Designing a minibinder against TfoX

The target is the DNA transformation protein TfoX from Haemophilus influenzae.

Target sequence: MNIKDEHIDSVCSLLDQLVGNVSFKNLFTGYGLFHKEETMFAIWQNKKLYLRGEGVLAIQLTKLGCEPFTTNELNKRFVLSQYYALSDQILRSNRLCRKLIILSIKQILEQKLECTLRKLNRLKDLPNLTIKHERALIKVGITNVAMLREIGAENALVELKKSGSGATLDFYWKLVCALQNKNSQMLSQAEKERLLKKLNEVWRKNGLKGYRKLDDE

Starting binder sequence: GDEEAEARLTQQQKEAAFALAVAVASGDEEVIEEIRDADPEEAEELRKAFGGITRSQFRAFIRFLREEARMDDELVDDLEEALLNVLPLEDDQ

This is the structural model for those sequences.
């Protein structure tokens, strides 16, 4: 729907003066801003410039007063929530804006390289896990199989709980069995009871209310 | 144009379309797999987000991705297929 945004050419020109090699594409109701025609690092929509950031950069953007793209539940599942509206204070400082854009582009390129290297070590390729599980784990900083093995299923679920993600017993069964190369549907009730005790011990040590019984979630 | 009114998406549909366009353009290759693997609740979220979309509106969105956003034809084809398995398209009026 955004057919005519009289500011997109100006925005693109300004960003090009900051970092070079900036172009844009019309993405329906907004514009994507690209570096070297490859890396989309920003969105322009409704007279706001949003910068892509994850992890440490997202924390830095939040501390600088940038708010994530406000979206419905569908958008939370996709990358759009990783875009943060840059404040006018940031936009007025060419030095700070350039630094943040460069950090964003570097982060995206590093993550793309990590993803390529992780294709032989993908969380979703473990038994019982799907792309949905992988995305949830990545959001809490668990980006590959090696990290999941190091942290363990119980601590991974703690991180999911702290983040407000779906820290369900079903997810826990799948994590435990993924690490053991087993089908989670084959867990006996006795095995689930033992695992529940382990989970509750770790949760209590982290100040979390444990699960009372197997059908609590 | 002059010969036919171009089908227009509702604001809600535009927001959903934009989210998918951003995901594909951002290089989120797994978005198509996520749609294909959607459980019933996730599929319902997609249906609600695109609620009431007609065949002509859907074709216009797919054409936009291919022609205006200039996304890879193979990715657009895969996304179209995944969405058609989830979205009930309404008849044009």
């Amino acid at each position: 729907m955004n057919i005519k945004d009289e500011h997109i050419d100006s925005v693109c020109s300004l960003l090009d003066q900051l970092v070079g090699n900036v172009s844009f594409k019309n993405l329906f109701t907004g514009y994507g801003l690209f570096h070297k025609e490859e890396t989309m690092f920003a969105i322009w929509q409704n007279k706001k410039l949003y910068l892509r950031g994850e992890g440490v950069l997202a924390i830095q953007l939040t501390k600088l007063g940038c708010e994530p793209f406000t979206t419905n539940e569908l958008n939370k599942r996709f990358v759009l929530s990783q875009y943060y509206a840059l404040s006018d204070q940031i936009l007025r400082s060419n030095r700070l804006c350039r630094k943040l854009i460069i950090l964003s582009i570097k982060q995206i390129l590093e993550q793309k390289l990590e993803c390529t290297l992780r294709k032989l070590n993908r969380l979703k390729d473990l038994p019982n896990l799907t792309i949905k599980h992988e995305r949830a784990l990545i959001k809490v900083g668990i980006t590959n199989v090696a990290m999941l093995r190091e942290i363990g299923a119980e601590n991974a679920l703690v991180e999911l709980k702290k983040s407000g993600s779906g820290a369900t017993l079903d997810f826990y069964w799948k994590l435990v069995c993924a690490l053991q190369n087993k089908n989670s549907q084959m867990l006996s009730q006795a095995e689930k009871e033992r695992l529940l005790k382990k989970l509750n011990e770790v949760w209590r040590k982290n100040g979390l209310k444990g699960y009372r019984k197997l059908d609590d979630e | 144009g002059d010969e036919e009114a171009e089908a227009r998406l509702t604001q809600q549909q535009k927001e959903a379309a934009f989210a998918l366009a951003v995901a594909v353009a951002s290089g989120d290759e797994e978005v198509i797999e996520e749609i294909r693997d959607a459980d019933p609740e996730e599929a319902e979220e997609l249906r609600k987000a695109f609620g009431g979309i007609t065949r002509s509106q859907f074709r216009a969105f797919i054409r936009f991705l291919r022609e205006e956003a200039r996304m890879d034809d193979e990715l657009v084809d895969d996304l179209e297929e995944a969405l058609l398995n989830v979205l009930p398209l309404e008849d044009d009026q």

All structures and outcomes here come from computed predictions, not from measurements of binding.

1. What happens when the binder takes V31E in helix 3 and L46V in helix 4? The modelled interface improves, and this variant becomes the baseline. Position 31 trades a nonpolar contact with target F78 for a salt bridge to target R77, while the shorter side chain at 46 leaves target L74 for R77 and F78. Binder A19 also gains target F78 and L80, although binder S26 loses its hydrogen bonds. Matching an acid to the arginine while keeping the aromatic ring covered may explain the gain, but neither change can be credited alone.

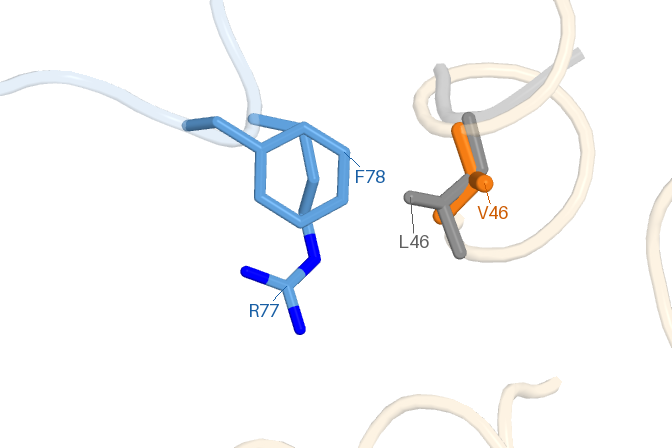
L46V near target R77 and F78, with the old binder laid onto the new pose, the old side chain gray, the new one orange and target residues blue. Dashes in these pictures mark polar contacts in a single prediction; the discussion ignores those that don't recur across predictions.

2. Does M71F, in a binder loop, make a difference? It is predicted to be harmless but no help, so the baseline stays. Methionine only grazes target L27, whereas phenylalanine rests against both K25 and L27. The broader contact of the aromatic ring brings no evident advantage.

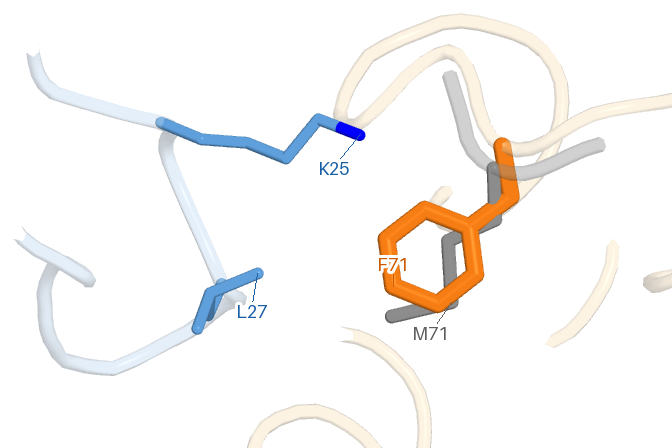
M71F beside target K25 and L27.

3. How does the binder fare with Q11A in helix 2 and A49S in helix 4? It is a poorer predicted binder, and both changes are dropped. Position 11 has no lasting contact with the target in either form. Binder A49 lies against target N75 and F78, but serine gives these up and just brushes L74. A polar hydroxyl may be ill suited to a spot beside the F78 ring, though Q11A could share the blame.

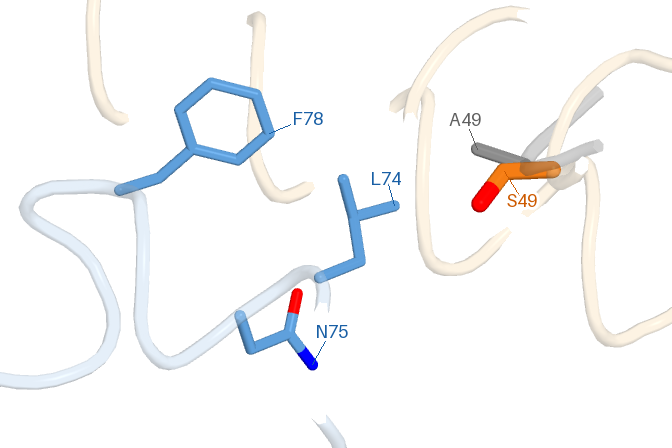
A49S with target L74, N75 and F78.

4. What does A49W do at the same helix 4 position? This change is predicted to weaken binding and is not kept. Tryptophan retains target N75 and F78 and adds R77, but the salt bridge from binder E31 to R77 disappears, as do the contacts of binder Q12 with target L74 and binder K14 with target T29. The bulky indole may crowd this target loop and shift the surrounding interface.

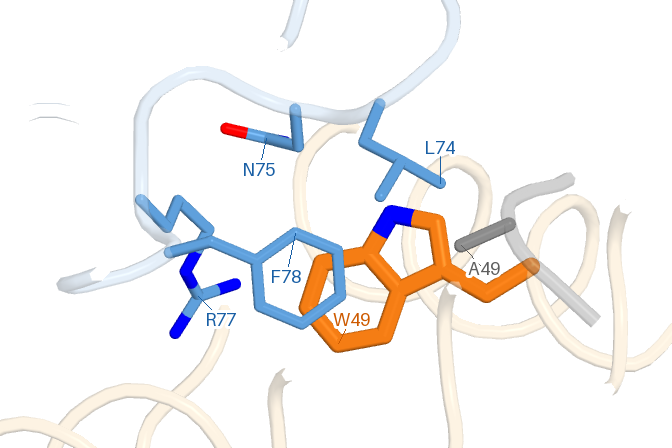
A49W among target L74, N75, R77 and F78.

5. What comes of M71L in the binder loop? Leucine is predicted to strengthen binding, and it joins the baseline. The glancing contact with target L27 becomes a firm one, and binder E15 gains target T71. Since phenylalanine also reaches L27 without benefit, the likely lesson concerns shape: a compact, branched side chain may fit here better than a flexible methionine or a flat ring.

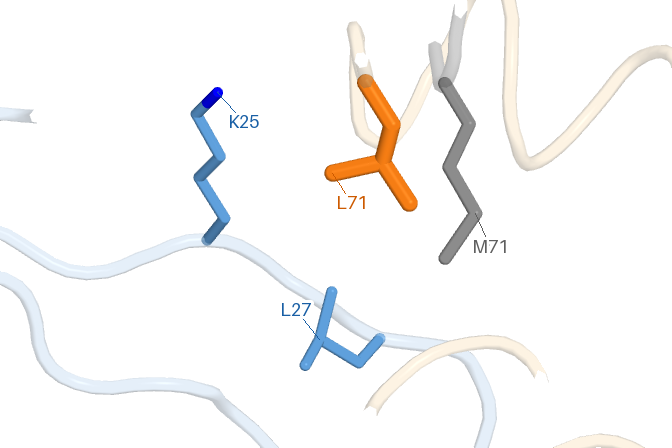
M71L beside target K25 and L27.

6. What is the effect of E6L in helix 1 together with Q11E in helix 2? The variant is a better predicted binder and becomes the baseline. Position 6 lies against target F28 before and after, but leucine offers the ring a nonpolar partner in place of a charged one. Position 11 still makes no consistent contact. The hydrophobic match is a plausible cause, although an indirect effect of the new charge at 11 cannot be excluded.

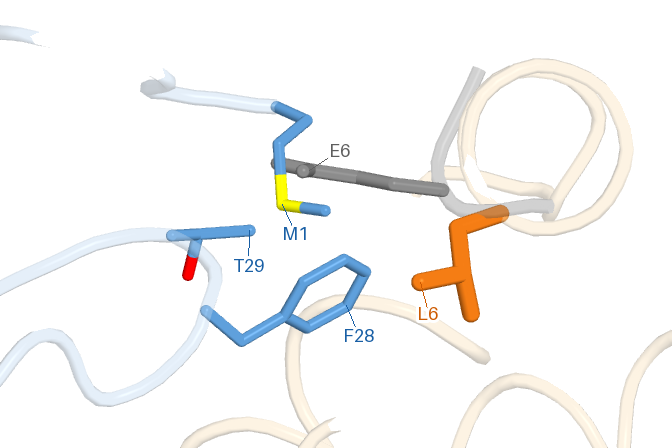
E6L with target M1, F28 and T29.

7. How do A16L in helix 2 and A49L in helix 4 compare with the baseline? Predicted binding is about the same, and both alanines stay. Position 16 keeps its contact with target F78, while position 49 moves from F78 to L74. Binder D28 gains a salt bridge to target R52, but binder L20 loses F78 and binder E31 loses target R77. The larger side chains seem to redistribute contacts without improving the fit.

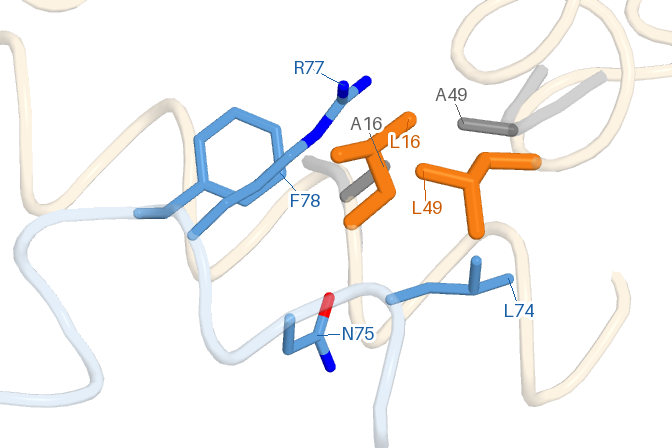
A49L and A16L near target L74, N75, R77 and F78.

8. What follows from A19V in helix 2 and E34W in helix 3? The modelled interface holds level, so neither is adopted. Valine adds target L74 and N75 to the F78 and L80 that alanine already reaches. Tryptophan exchanges a salt bridge with target R77 for close contact with R77 and F78. Binder A16 meanwhile loses F78, and binder E15 its hydrogen bond to target N72, so gains and losses may cancel.

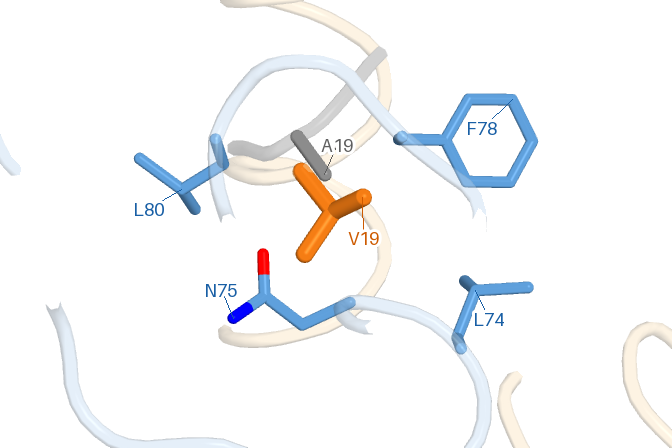
A19V among target L74, N75, F78 and L80.

9. Does Q12H in helix 2 alter the prediction? It comes out neutral, and glutamine stays. In place of a contact with target L74, histidine has a backbone hydrogen bond with target N75. Binder E15 switches its hydrogen bond from target N72 to N75, and binder E42 gains a salt bridge to target R77. This polar stretch of the target loop appears to accept alternative arrangements.

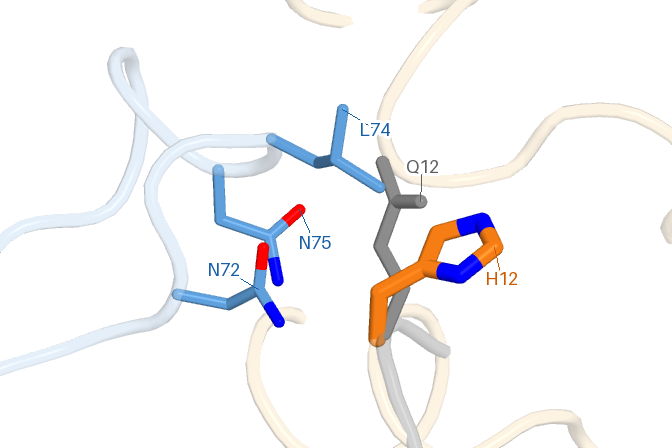
Q12H beside target N72, L74 and N75.

10. What about E29Y in helix 3? The change is predicted to be harmless, with no gain to carry forward. Glutamate forms a salt bridge with target K119, which the uncharged tyrosine merely skims. That bridge probably contributes little, as is common for charge pairs that compete with water.

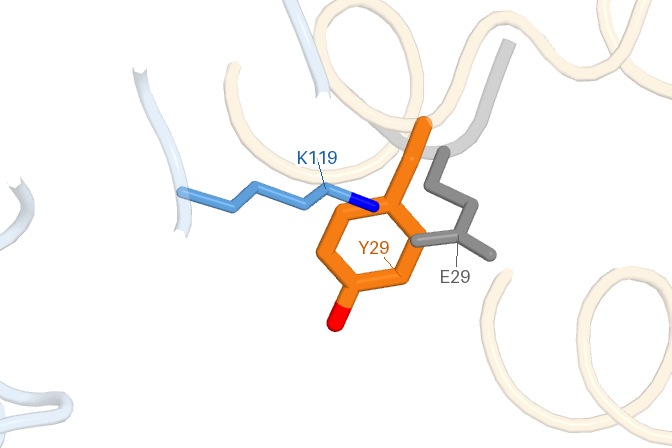
E29Y next to target K119.

11. How does the design respond to E30D in helix 3 and V46D in helix 4? It is neither a better nor a poorer predicted binder, and the baseline stands. Position 30 leaves target C115 for a salt bridge with R122 and a backbone hydrogen bond with R135. Aspartate at 46 keeps target F78 and pairs with R77. However, binder E29 and E31 lose their bridges to target K119 and R77, so the new charge pairs may simply replace old ones.

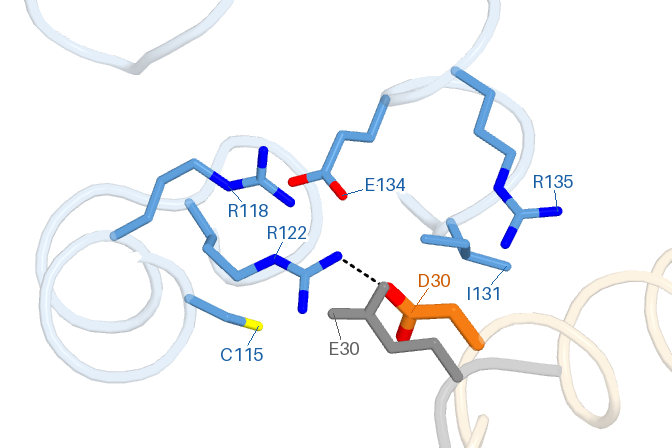
E30D with nearby target residues, including C115, R118, R122 and R135.

12. Where do Q12S and A21M, both in helix 2, leave the design? Predicted binding hardly moves, and neither is retained. The short serine makes only faint contact with target N72, L74 and N75, where glutamine rests on L74. Methionine at 21 keeps target L27 and extends to F28, but binder A17 loses F28. One nonpolar partner for that ring may be standing in for another.

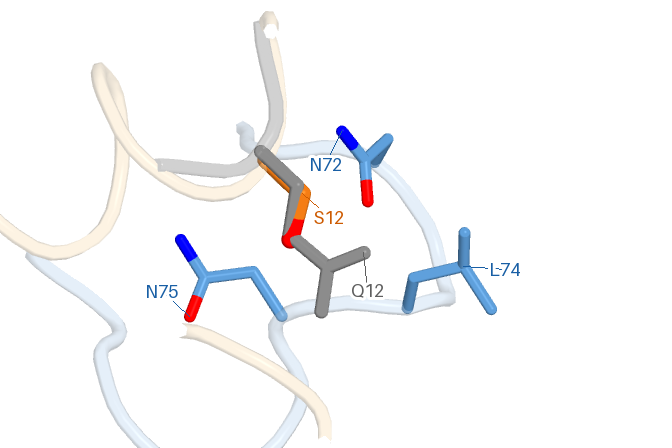
Q12S beside target N72, L74 and N75.

13. What results from pairing E31I in helix 3 with A49S in helix 4? The modelled interface deteriorates slightly, so the pair is set aside. Isoleucine lies against target R77 and F78 but cannot form glutamate's salt bridge. Serine at 49 again loses target F78 and only grazes L74. Both variants containing A49S fall behind, which casts suspicion on serine, although neither tests it alone.

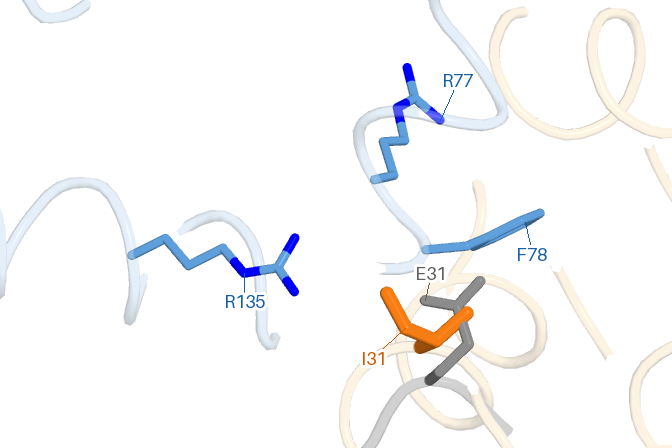
E31I with target R77, F78 and R135.

14. Does D73P in helix 6 matter? It is predicted to be neither helpful nor harmful, and aspartate remains. Neither residue holds a contact with the target. Proline can disrupt a helix, but no cost shows here, and the contact shifts elsewhere, such as binder E30 pairing with target R135, have no obvious link to it.

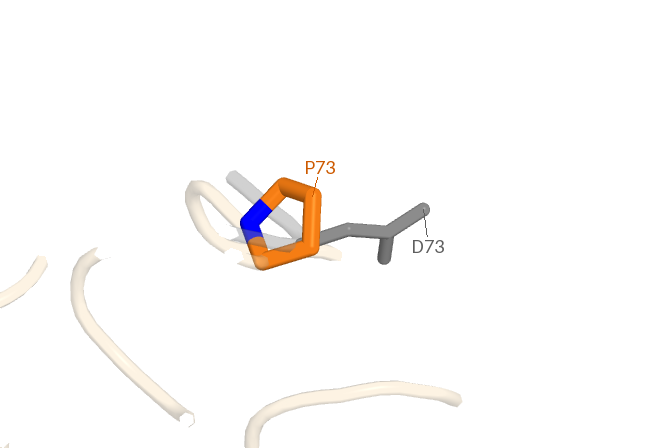
D73P, with no target residue close enough to be drawn.

15. What do Q12I in helix 2 and E31L in helix 3 do together? The variant is an equally good predicted binder and does not replace the baseline. Isoleucine keeps target L74, adds N72 and has a backbone hydrogen bond with N75. Leucine at 31 forfeits the salt bridge to target R77 and sits only loosely by R77 and F78. Either that bridge is dispensable or new contacts, including a bridge from binder E30 to target R135, make up for it.

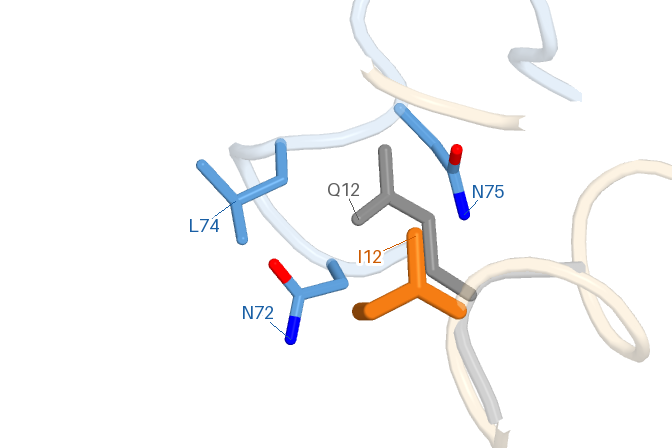
Q12I beside target N72, L74 and N75.

16. How do Q12R in helix 2 and I35L in helix 3 turn out? The modelled interface is about as good as before, so the baseline is unchanged. Arginine stays against target L74 and adds hydrogen bonds with the L74 backbone and with N75. Leucine at 35 loses target F78 and scarcely reaches R77. The polar gains may offset the lost nonpolar contact, or both may be minor, since no variant at position 12 shifts the outcome.

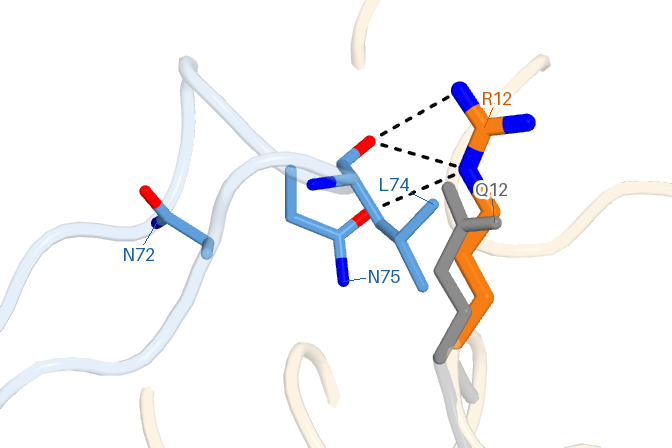
Q12R beside target N72, L74 and N75.

The best design overall is variant 6, which carries E6L, Q11E, V31E, L46V and M71L. It is a far better predicted binder than the start, and its interface is modelled with confidence.

Final binder sequence: GDEEALARLTEQQKEAAFALAVAVASGDEEEIEEIRDADPEEAEEVRKAFGGITRSQFRAFIRFLREEARLDDELVDDLEEALLNVLPLEDDQ

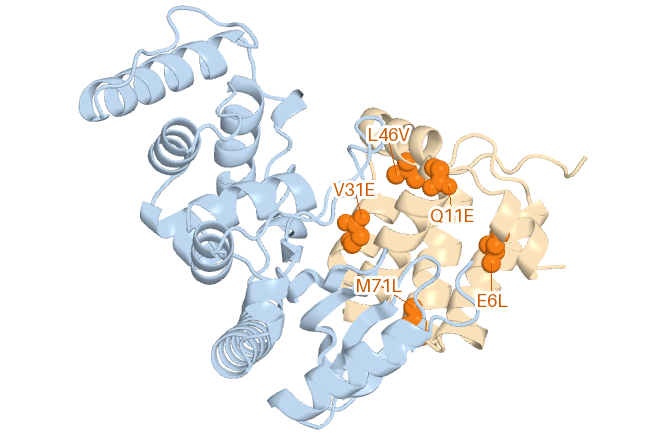
The whole final complex, with the target pale blue, the binder pale orange and the side chains that differ from the start as orange spheres.

What does TfoX want from a binder? The predictions favor nonpolar cover for two target loops, one bearing L27 and F28, the other F78 and L80. Binder helix 2 spans them, with F18 and V22 also reaching target strand residues such as I43, though no variant tests these two positions. Around target L27 and F28, the favored binder has leucine at 71 and, with less direct evidence, at 6, alongside L9, A17, A21 and F64. Target F78 is surrounded by binder A16, A19, L20, I35, V46, A49 and F50.

Beside this nonpolar core, acidic residues in binder helix 3 meet target R77, K119 and K124. The predictions favor binder E31 together with V46, yet individual salt bridges appear exchangeable, and binder position 12 tolerates varied side chains.

Binder position 49 calls for the most care. Alanine is favored, leucine is tolerated alongside A16L, and tryptophan and probably serine are best avoided. Elsewhere, extra bulk or extra hydrogen bonds bring no predicted gain in variants that add them while giving up existing contacts.